User: The target is a GIY-YIG domain-containing protein from Thermotogales.

Target sequence: MKGSYILVLELSEDRKIYKWDLKRGLYVYVGSAMNNMEKRIQRHLSSKKKFHWHIDYLLEHATVKYIFMISSNKKIEEEISKQFSKEFSGPKGFGSTDLDVETNLYYIDDFEKFMRLVSEYLNSILH

Starting antibody Fv, numbered sequentially along each chain (H: heavy, L: light; target residues take no prefix): VH: EVQLVESGGGLVQPGGSLRLSCAASGYTLGSYPTHWVRQAPGKGLEWIGGISRGPKLTIFSPKFKGRFTISADTSKNTAYLQMNSLRAEDTAVYYCARVSSDSALEYWGQGTLVTVSS VL: DIQMTQSPSSLSASVGDRVTITCRASSSFSSGQVHWYQQKPGKAPKLLIYSNNKLHSGVPSRFSGSRSGTDFTLTISSLQPEDFATYYCQQSFFSGLVYTFGQGTKVEIK

This is the structural model for those sequences.
């Protein structure tokens, strides 16, 4: 499977991750895998990996709560991230080097708003 | 008549793999979400994950450490649960279910037993 | 993480009794919709009540559901011998993309 994915993460305590000071709580991360998305997700959930991406440093300390995998022949990572950026914010420069967004990691300060946004977006792309 | 039939269960050693099938009849599988739920002996229901209509979206419980994947073949009207790196605690009856427009698990198969034992 | 806490874990009752099973959502994250399932030994679960209080097709009218805040209730107004089963509540999130079950309530007929 290839496409883009959304990880919902929980950080159990305030912590410095790479160069960012992150608050405890829920986060959403947006990524893409155009070769093998299932294997990419397995790598993210593995404790035996070398650090390549900013998300690798976060996953050392955060728990994955939900995984959404969107099948697509093209990267929609930027489009997904732009949806979250309308309602949420996150550490500037996290995983977004080649995208027209400030970050691919968003702090979820309103879970019902987050649930509504994800539901509306995912329903909009199921056609 | 809407019907789901799970198959592919059996005895497997720890570290092994199985692919479960969920064959749908009486409806078009790609028109409804399909979810997988398991039940260990004497225990409650545990949600594993699901695949959307279309199908374009798969969702998983991270409790399975990415060891399970869900897919569908609309030409065969069948959904699949691929289970890898199986452990003794994965011993359970595995159900597939069709999701209603109200997000309820409306139709269930009868389940297929997976036993993970040395 | 949203959890459904179901009580009691088990109960014994006589034919004709009124039985109440409660399911509590762990937080204000509740979407307000809970579904109830009946499971008999060796059988797949069956949908009883959907969207808090709506009877699924073919379900006897002695079954009903209600909500008060984060508390959700299944009621059997007059218990029958065929109601011996385990009952589960279930909540969905993200418009039916993610699912969480209560731990179950076993109803035994005296």
């Amino acid at each position: 499977m290839k496409g883009s994915y959304i990880l919902v993460l929980e950080l159990s305590e305030d912590r410095k991750i790479y160069k960012w000071d992150l608050k405890r709580g829920l986060y959403v991360y947006v990524g893409s895998a155009m070769n093998n998305m299932e294997k990419r997700i397995q790598r993210h959930l593995s404790s035996k990996k070398k650090f390549h991406w900013h998300i690798d440093y976060l996953l050392e300390h955060a728990t994955v709560k939900y995984i959404f995998m969107i099948s697509s022949n093209k990267k929609i990572e930027e489009e997904i991230s732009k949806q979250f950026s309308k309602e949420f914010s996150g550490p500037k420069g996290f995983g977004s080097t080649d995208l027209d967004v400030e970050t691919n990691l968003y702090y979820i300060d309103d879970f019902e708003k987050f649930m509504r946004l994800v539901s509306e977006y995912l329903n909009s792309i199921l056609h | 008549e809407v019907q789901l039939v799970e198959s592919g269960g059996g005895l497997v050693q720890p570290g092994g793999s199985l692919r479960l099938s969920c064959a749908a009849s009486g409806y078009t599988l790609g028109s409804y979400p399909t979810h997988w739920v398991r039940q260990a002996p004497g225990k409650g229901l545990e949600w594993i994950g699901g695949i959307s209509r279309g199908p374009k979206l798969t969702i998983f419980s991270p409790k399975f450490k990415g060891r399970f994947t869900i897919s569908a073949d609309t030409s065969k009207n069948t959904a699949y649960l691929q289970m890898n790196s199986l452990r003794a605690e994965d011993t359970a009856v595995y159900y597939c279910a069709r999701v209603s427009s109200d997000s309820a698990l409306e139709y269930w198969g009868q389940g297929t037993l997976v036993t993970v034992s040395s | 993480d949203i959890q459904m806490t179901q009580s009691p874990s088990s109960l014994s009752a006589s034919v004709g009794d009124r039985v109440t099973i409660t399911c509590r959502a762990s937080s204000s994250f509740s979407s307000g919709q809970v579904h109830w399932y009946q499971q008999k030994p060796g059988k797949a679960p069956k949908l009883l009540i959907y969207s808090n209080n709506k009877l699924h097709s073919g379900v006897p009218s002695r079954f009903s559901g209600s909500r008060s805040g984060t508390d959700f209730t299944l009621t059997i107004s007059s218990l029958q011998p065929e109601d011996f089963a385990t009952y589960y509540c279930q909540q969905s999130f993200f418009s039916g993309l993610v699912y969480t079950f209560g731990q179950g309530t076993k109803v035994e007929i005296k």

Advisor: All structures here are computed, and every binding effect is a prediction drawn from them, not a measurement.

User: The first trial is H:I59V, in CDR-H2, where the isoleucine rests against Phe68 on a target strand. Should it keep, gain or lose binding?

Advisor: It is predicted to gain binding and becomes the running best. H:Val59 still meets Phe68, while H:Trp47 picks up Tyr66 and L:Phe94 lets it go. The smaller branched side chain may let its neighbors settle differently.

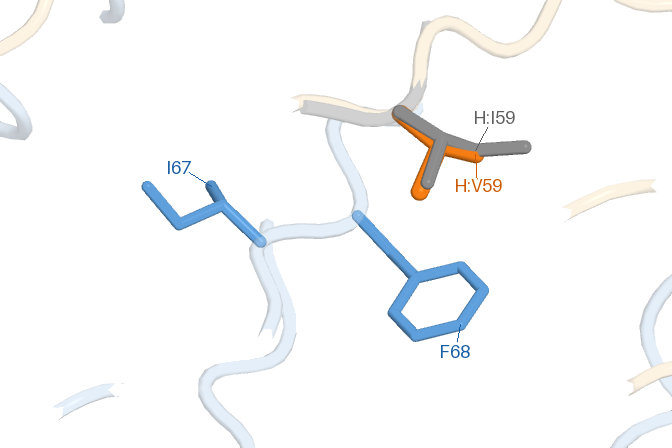
H:I59V beside Ile67 and Phe68, with the old side chain gray, the new one orange and target residues blue. The close-ups each come from a single predicted structure, whose polar contacts are dashed; the discussion ignores those that don't recur across predictions.

User: Next is L:S30T/L:V98R. The CDR-L1 serine grazes Phe111 and Met115, and the CDR-L3 valine lies against Tyr66 and Phe68. Is this a worse binder than the running best?

Advisor: Yes, predicted binding is far worse, and no reliable pose emerges. A long, charged arginine plausibly suits that aromatic surface poorly, though the threonine could also contribute.

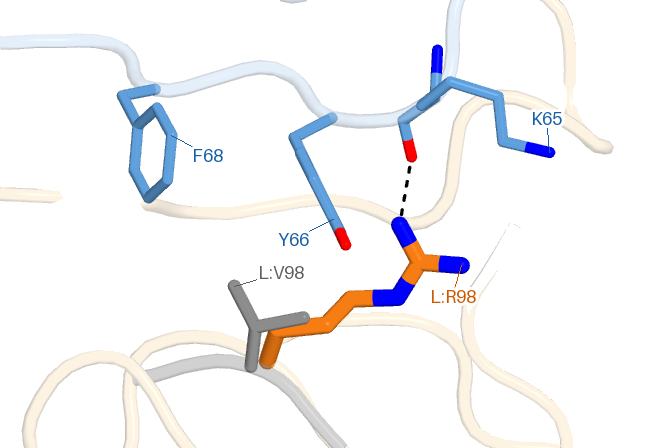
L:V98R with Lys65, Tyr66 and Phe68.

User: In L:S28I/L:S30M, both CDR-L1 serines brush Phe111, the first also Leu26 and the second Met115. Is my colleague right that this variant binds more poorly?

Advisor: No, modeled binding is comparable. L:Ile28 only skims Glu10 and Phe111, L:Met30 remains marginal, and L:Asp1 loses its salt bridge to Lys65. The added hydrophobic bulk seems to find little to cover.

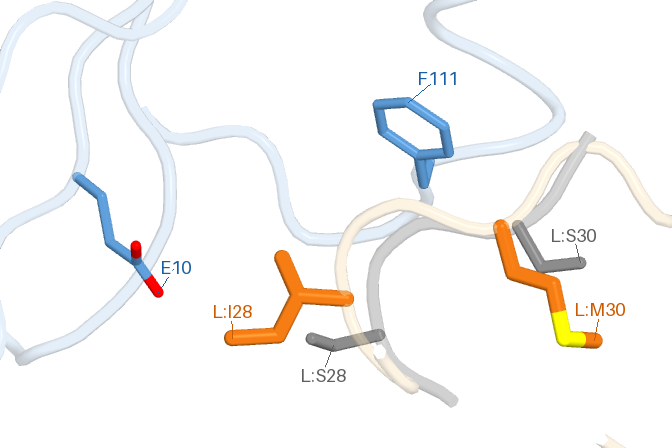
L:S28I/L:S30M with Glu10 and Phe111.

User: What does L:S28L/L:F29I do to binding? The serine lightly touches Leu26 and Phe111, and the phenylalanine sits against both.

Advisor: Predicted binding is essentially unchanged. L:Leu28 grazes Glu112, L:Ile29 meets Phe111 and Met115, and L:Ser30 hydrogen-bonds to Glu112. Those gains may offset L:Ile2 leaving Lys65 and Tyr66.

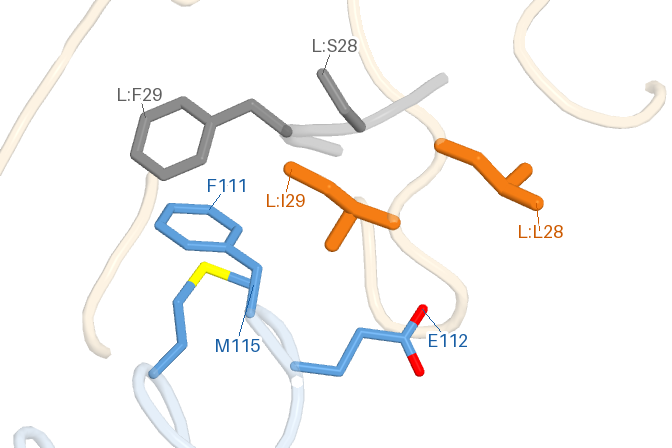
L:S28L/L:F29I with Phe111, Glu112 and Met115, the old binder overlaid on the new pose.

User: Does H:T58H/L:L97I keep, gain or lose binding? The CDR-H2 threonine forms a backbone hydrogen bond with Met69, and the CDR-L3 leucine just reaches Leu122.

Advisor: It likely loses binding. H:His58 keeps the backbone bond and adds Met1, while L:Ile97 contacts Phe68 and Leu122. However, H:Trp47, L:Ile2 and L:Phe93 lose contacts, suggesting a poorer overall fit that cannot be pinned on either mutation.

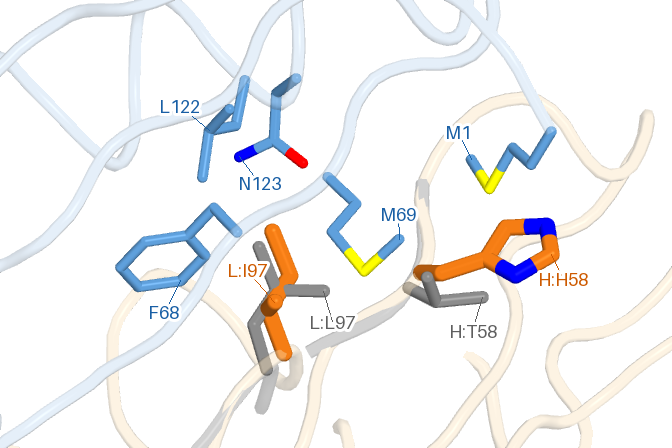
H:T58H/L:L97I with Met1, Phe68, Met69, Leu122 and Asn123.

User: L:Phe94, in CDR-L3, nestles among Phe68 and the helix residues Phe114, Met115 and Val118. Is the binder worse after L:F94Y?

Advisor: Yes, far worse in the prediction. Of those partners, the tyrosine retains only Met115. This hydrophobic pocket probably offers neither room nor a hydrogen-bond partner for the hydroxyl.

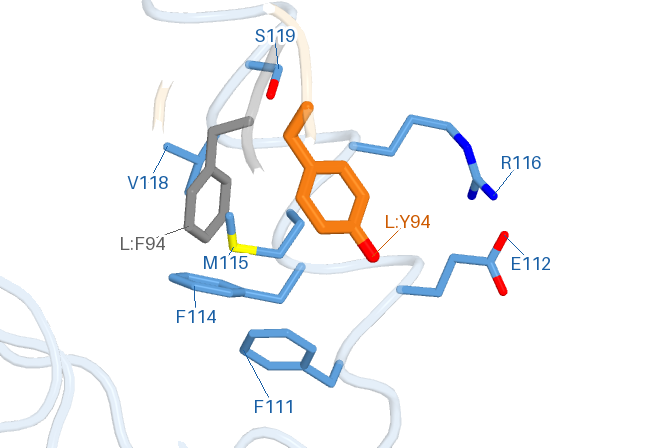
L:F94Y with the helix around Phe114, Met115 and Val118.

User: H:Arg53, in CDR-H2, makes only glancing contact with Asn123 and Leu126. My colleague thinks H:R53L weakens binding. Is that so?

Advisor: Yes, the predicted loss is large. The leucine finds no stable partner, and H:Pro55 replaces H:Ser52 against Leu126. The loop may shift, but these contacts do not explain so large a drop.

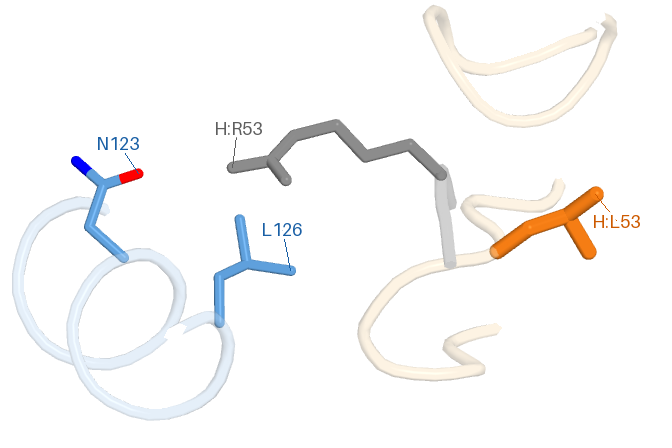
H:R53L with Asn123 and Leu126.

User: What follows from L:F29W/L:F94L? L:Phe29 leans on Leu26 and Phe111, and L:Phe94 fills the pocket of Phe68, Phe114, Met115 and Val118.

Advisor: Predicted binding becomes weaker. L:Trp29 holds only Phe111, and L:Leu94 stays in the pocket but misses Phe114. Leucine may underfill the space, although the tryptophan could share responsibility.

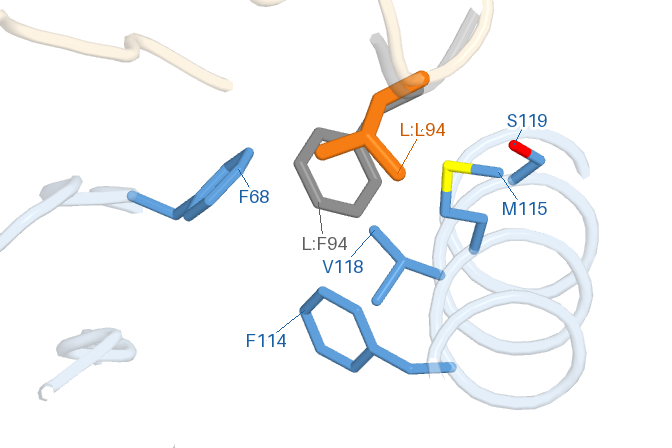
L:F94L with Phe68, Phe114, Met115, Val118 and Ser119.

User: Is L:S28Y expected to keep, gain or lose binding? The serine sits at the fringe of Leu26 and Phe111.

Advisor: It is likely to keep it, so the running best still carries only H:I59V. L:Tyr28 settles against Phe111 and L:Ser30 bonds to Glu112, but L:Phe29 leaves Leu26. This edge seems to trade contacts without net benefit.

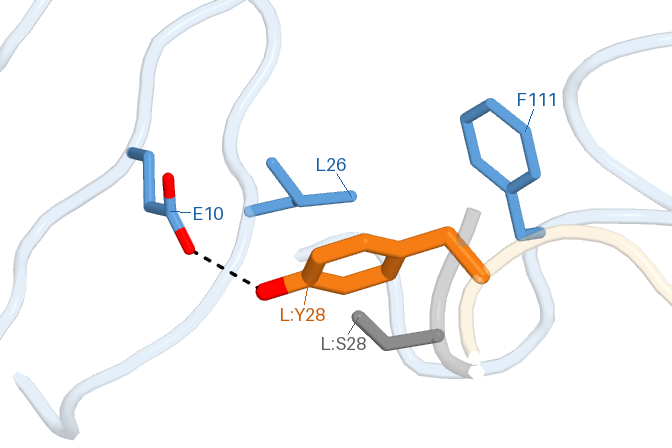
L:S28Y with Glu10, Leu26 and Phe111.

User: L:Leu97 has just a light touch on Leu122. Does L:L97Y make a worse binder?

Advisor: No, it is predicted to bind better and becomes the running best. The tyrosine lies against Leu122 and Leu126 and hydrogen-bonds to Asn123, while H:Lys56 gains a bond to the Ile125 backbone. A ring with a polar tip appears well matched to this stretch of helix, which offers both hydrophobic and polar partners.

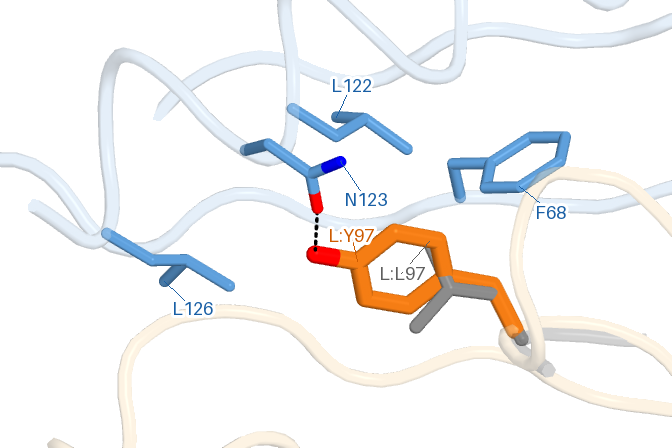
L:L97Y with Phe68, Leu122, Asn123 and Leu126.

User: H:Arg53 now hydrogen-bonds to the Leu126 backbone, and H:Thr58 has its backbone bond with Met69. Does H:R53G/H:T58I bind more poorly, as my colleague suspects?

Advisor: No, modeled binding is stronger, and both mutations join the running best. H:Gly53 has no lasting contact, H:Ile58 keeps the Met69 bond and adds Met1, and H:Lys56 reaches Ile70. Glycine may give the loop a freedom that leucine did not, or isoleucine may suit the strand pairing; the trial cannot separate them.

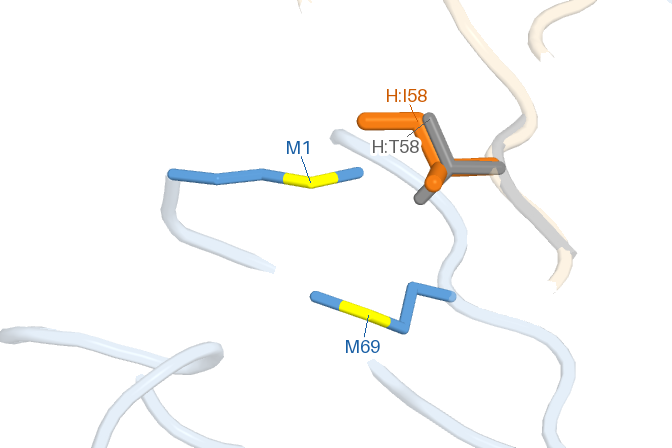
H:T58I with Met1 and Met69.

User: What is the consequence of H:K56L? This CDR-H2 lysine touches Ile70 and Leu126, pairs its backbone with Ser71 and hydrogen-bonds to the Ile125 backbone.

Advisor: Binding is expected to weaken. Leucine preserves the Ser71 and Leu126 contacts but loses Ile70 and Ile125, and H:Leu57 comes off Phe68. Lysine probably serves twice, packing with its long stem and donating a hydrogen bond from its tip.

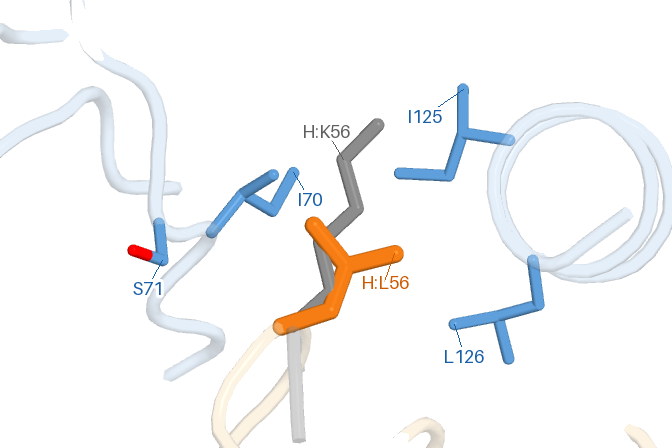
H:K56L with Ile70, Ser71, Ile125 and Leu126.

User: L:Val98 rests on Tyr66 and Phe68. Should L:V98M keep, gain or lose binding?

Advisor: It is predicted to lose a great deal. Methionine touches the same rings, and L:Phe94 loses Phe111, which hardly accounts for the drop. Together with the arginine variant, this suggests the site needs a compact side chain.

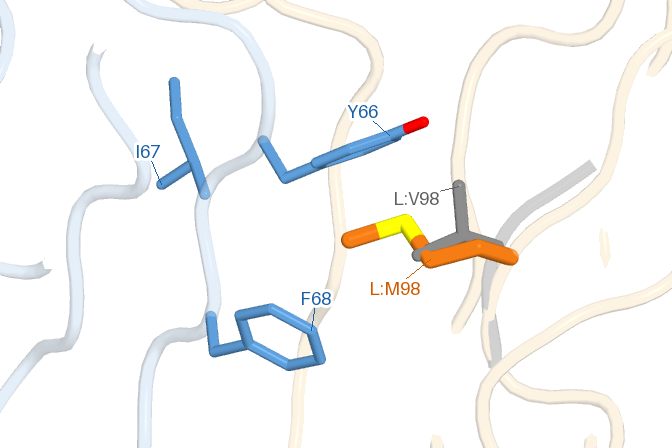
L:V98M with Tyr66, Ile67 and Phe68.

User: H:Ile58 contacts Met1 and pairs with the Met69 backbone. Is the binder worse after H:I58Y?

Advisor: No, predicted binding is about the same, and the isoleucine stays. Tyrosine keeps both interactions, though H:Ser52 slips off Leu126. The backbone bond persists with every residue tried here, which may explain the tolerance for a ring.

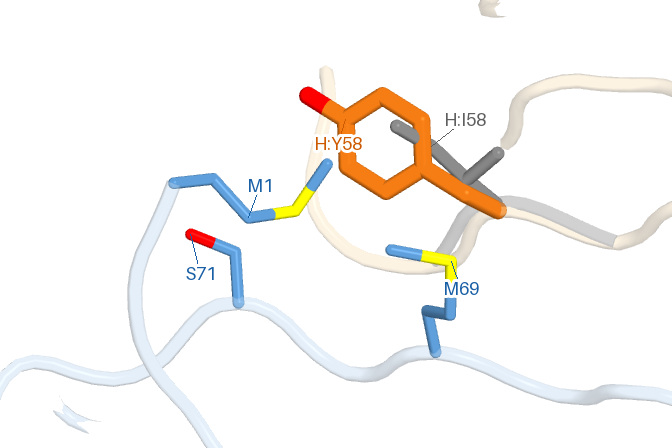
H:I58Y with Met1, Met69 and Ser71.

User: H:Gly54, in CDR-H2, grazes Leu126. Is my colleague correct to expect poorer binding from H:G54H?

Advisor: Yes, the prediction is weaker binding. Histidine makes no consistent contact, H:Ser52 leaves Leu126, H:Lys56 trades packing on Ile70 for Ile125, and H:Thr69 leaves Glu38. The turn may depend on a backbone shape that glycine adopts more easily.

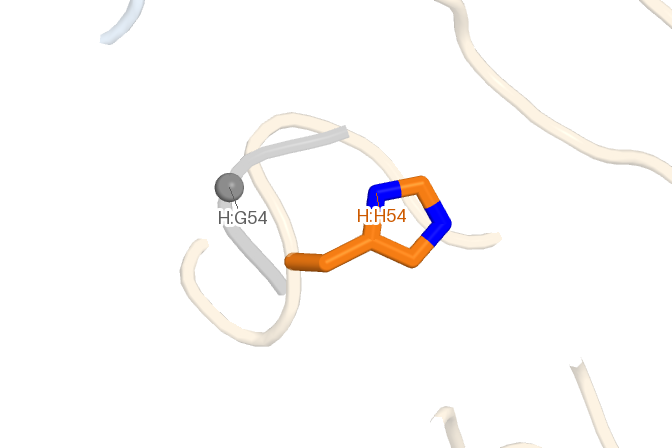
H:G54H with the old binder overlaid on the new pose and no target residue near enough to draw.

User: Which design is best overall, and what does this target want?

Advisor: The best carries H:R53G/H:T58I/H:I59V/L:L97Y. It has a confidently modeled interface and is predicted to bind far better than the start.

Its sequence: VH: EVQLVESGGGLVQPGGSLRLSCAASGYTLGSYPTHWVRQAPGKGLEWIGGISGGPKLIVFSPKFKGRFTISADTSKNTAYLQMNSLRAEDTAVYYCARVSSDSALEYWGQGTLVTVSS VL: DIQMTQSPSSLSASVGDRVTITCRASSSFSSGQVHWYQQKPGKAPKLLIYSNNKLHSGVPSRFSGSRSGTDFTLTISSLQPEDFATYYCQQSFFSGYVYTFGQGTKVEIK

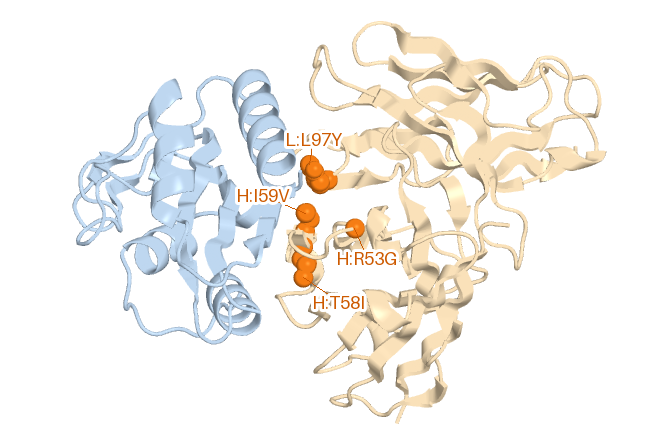
The final complex, with the target pale blue, the binder pale orange and side chains differing from the start as orange spheres.

The predictions favor a binder that pairs with the target's strand and covers the neighboring hydrophobic helix face. The backbones of H:Lys56, H:Ile58 and H:Phe60 bond to Ser71, Met69 and Ile67. Along that stretch, they favor lysine at H:56 to reach the helix end, isoleucine or tyrosine at H:58, and a small valine at H:59 against Phe68. Glycine suits H:54 and, at least alongside H:Ile58, H:53.

In CDR-L3, they favor phenylalanine at L:94 for the pocket between strand and helix, tyrosine at L:97 for Leu122, Asn123 and Leu126, and compact valine at L:98 over Tyr66 and Phe68. CDR-L1 is more forgiving, but extra bulk at L:28 or L:30 brings no predicted gain.

The changes to avoid, by these predictions, are a hydroxyl on the L:94 ring, long side chains at L:98, leucine at H:53 or H:56, and histidine at H:54.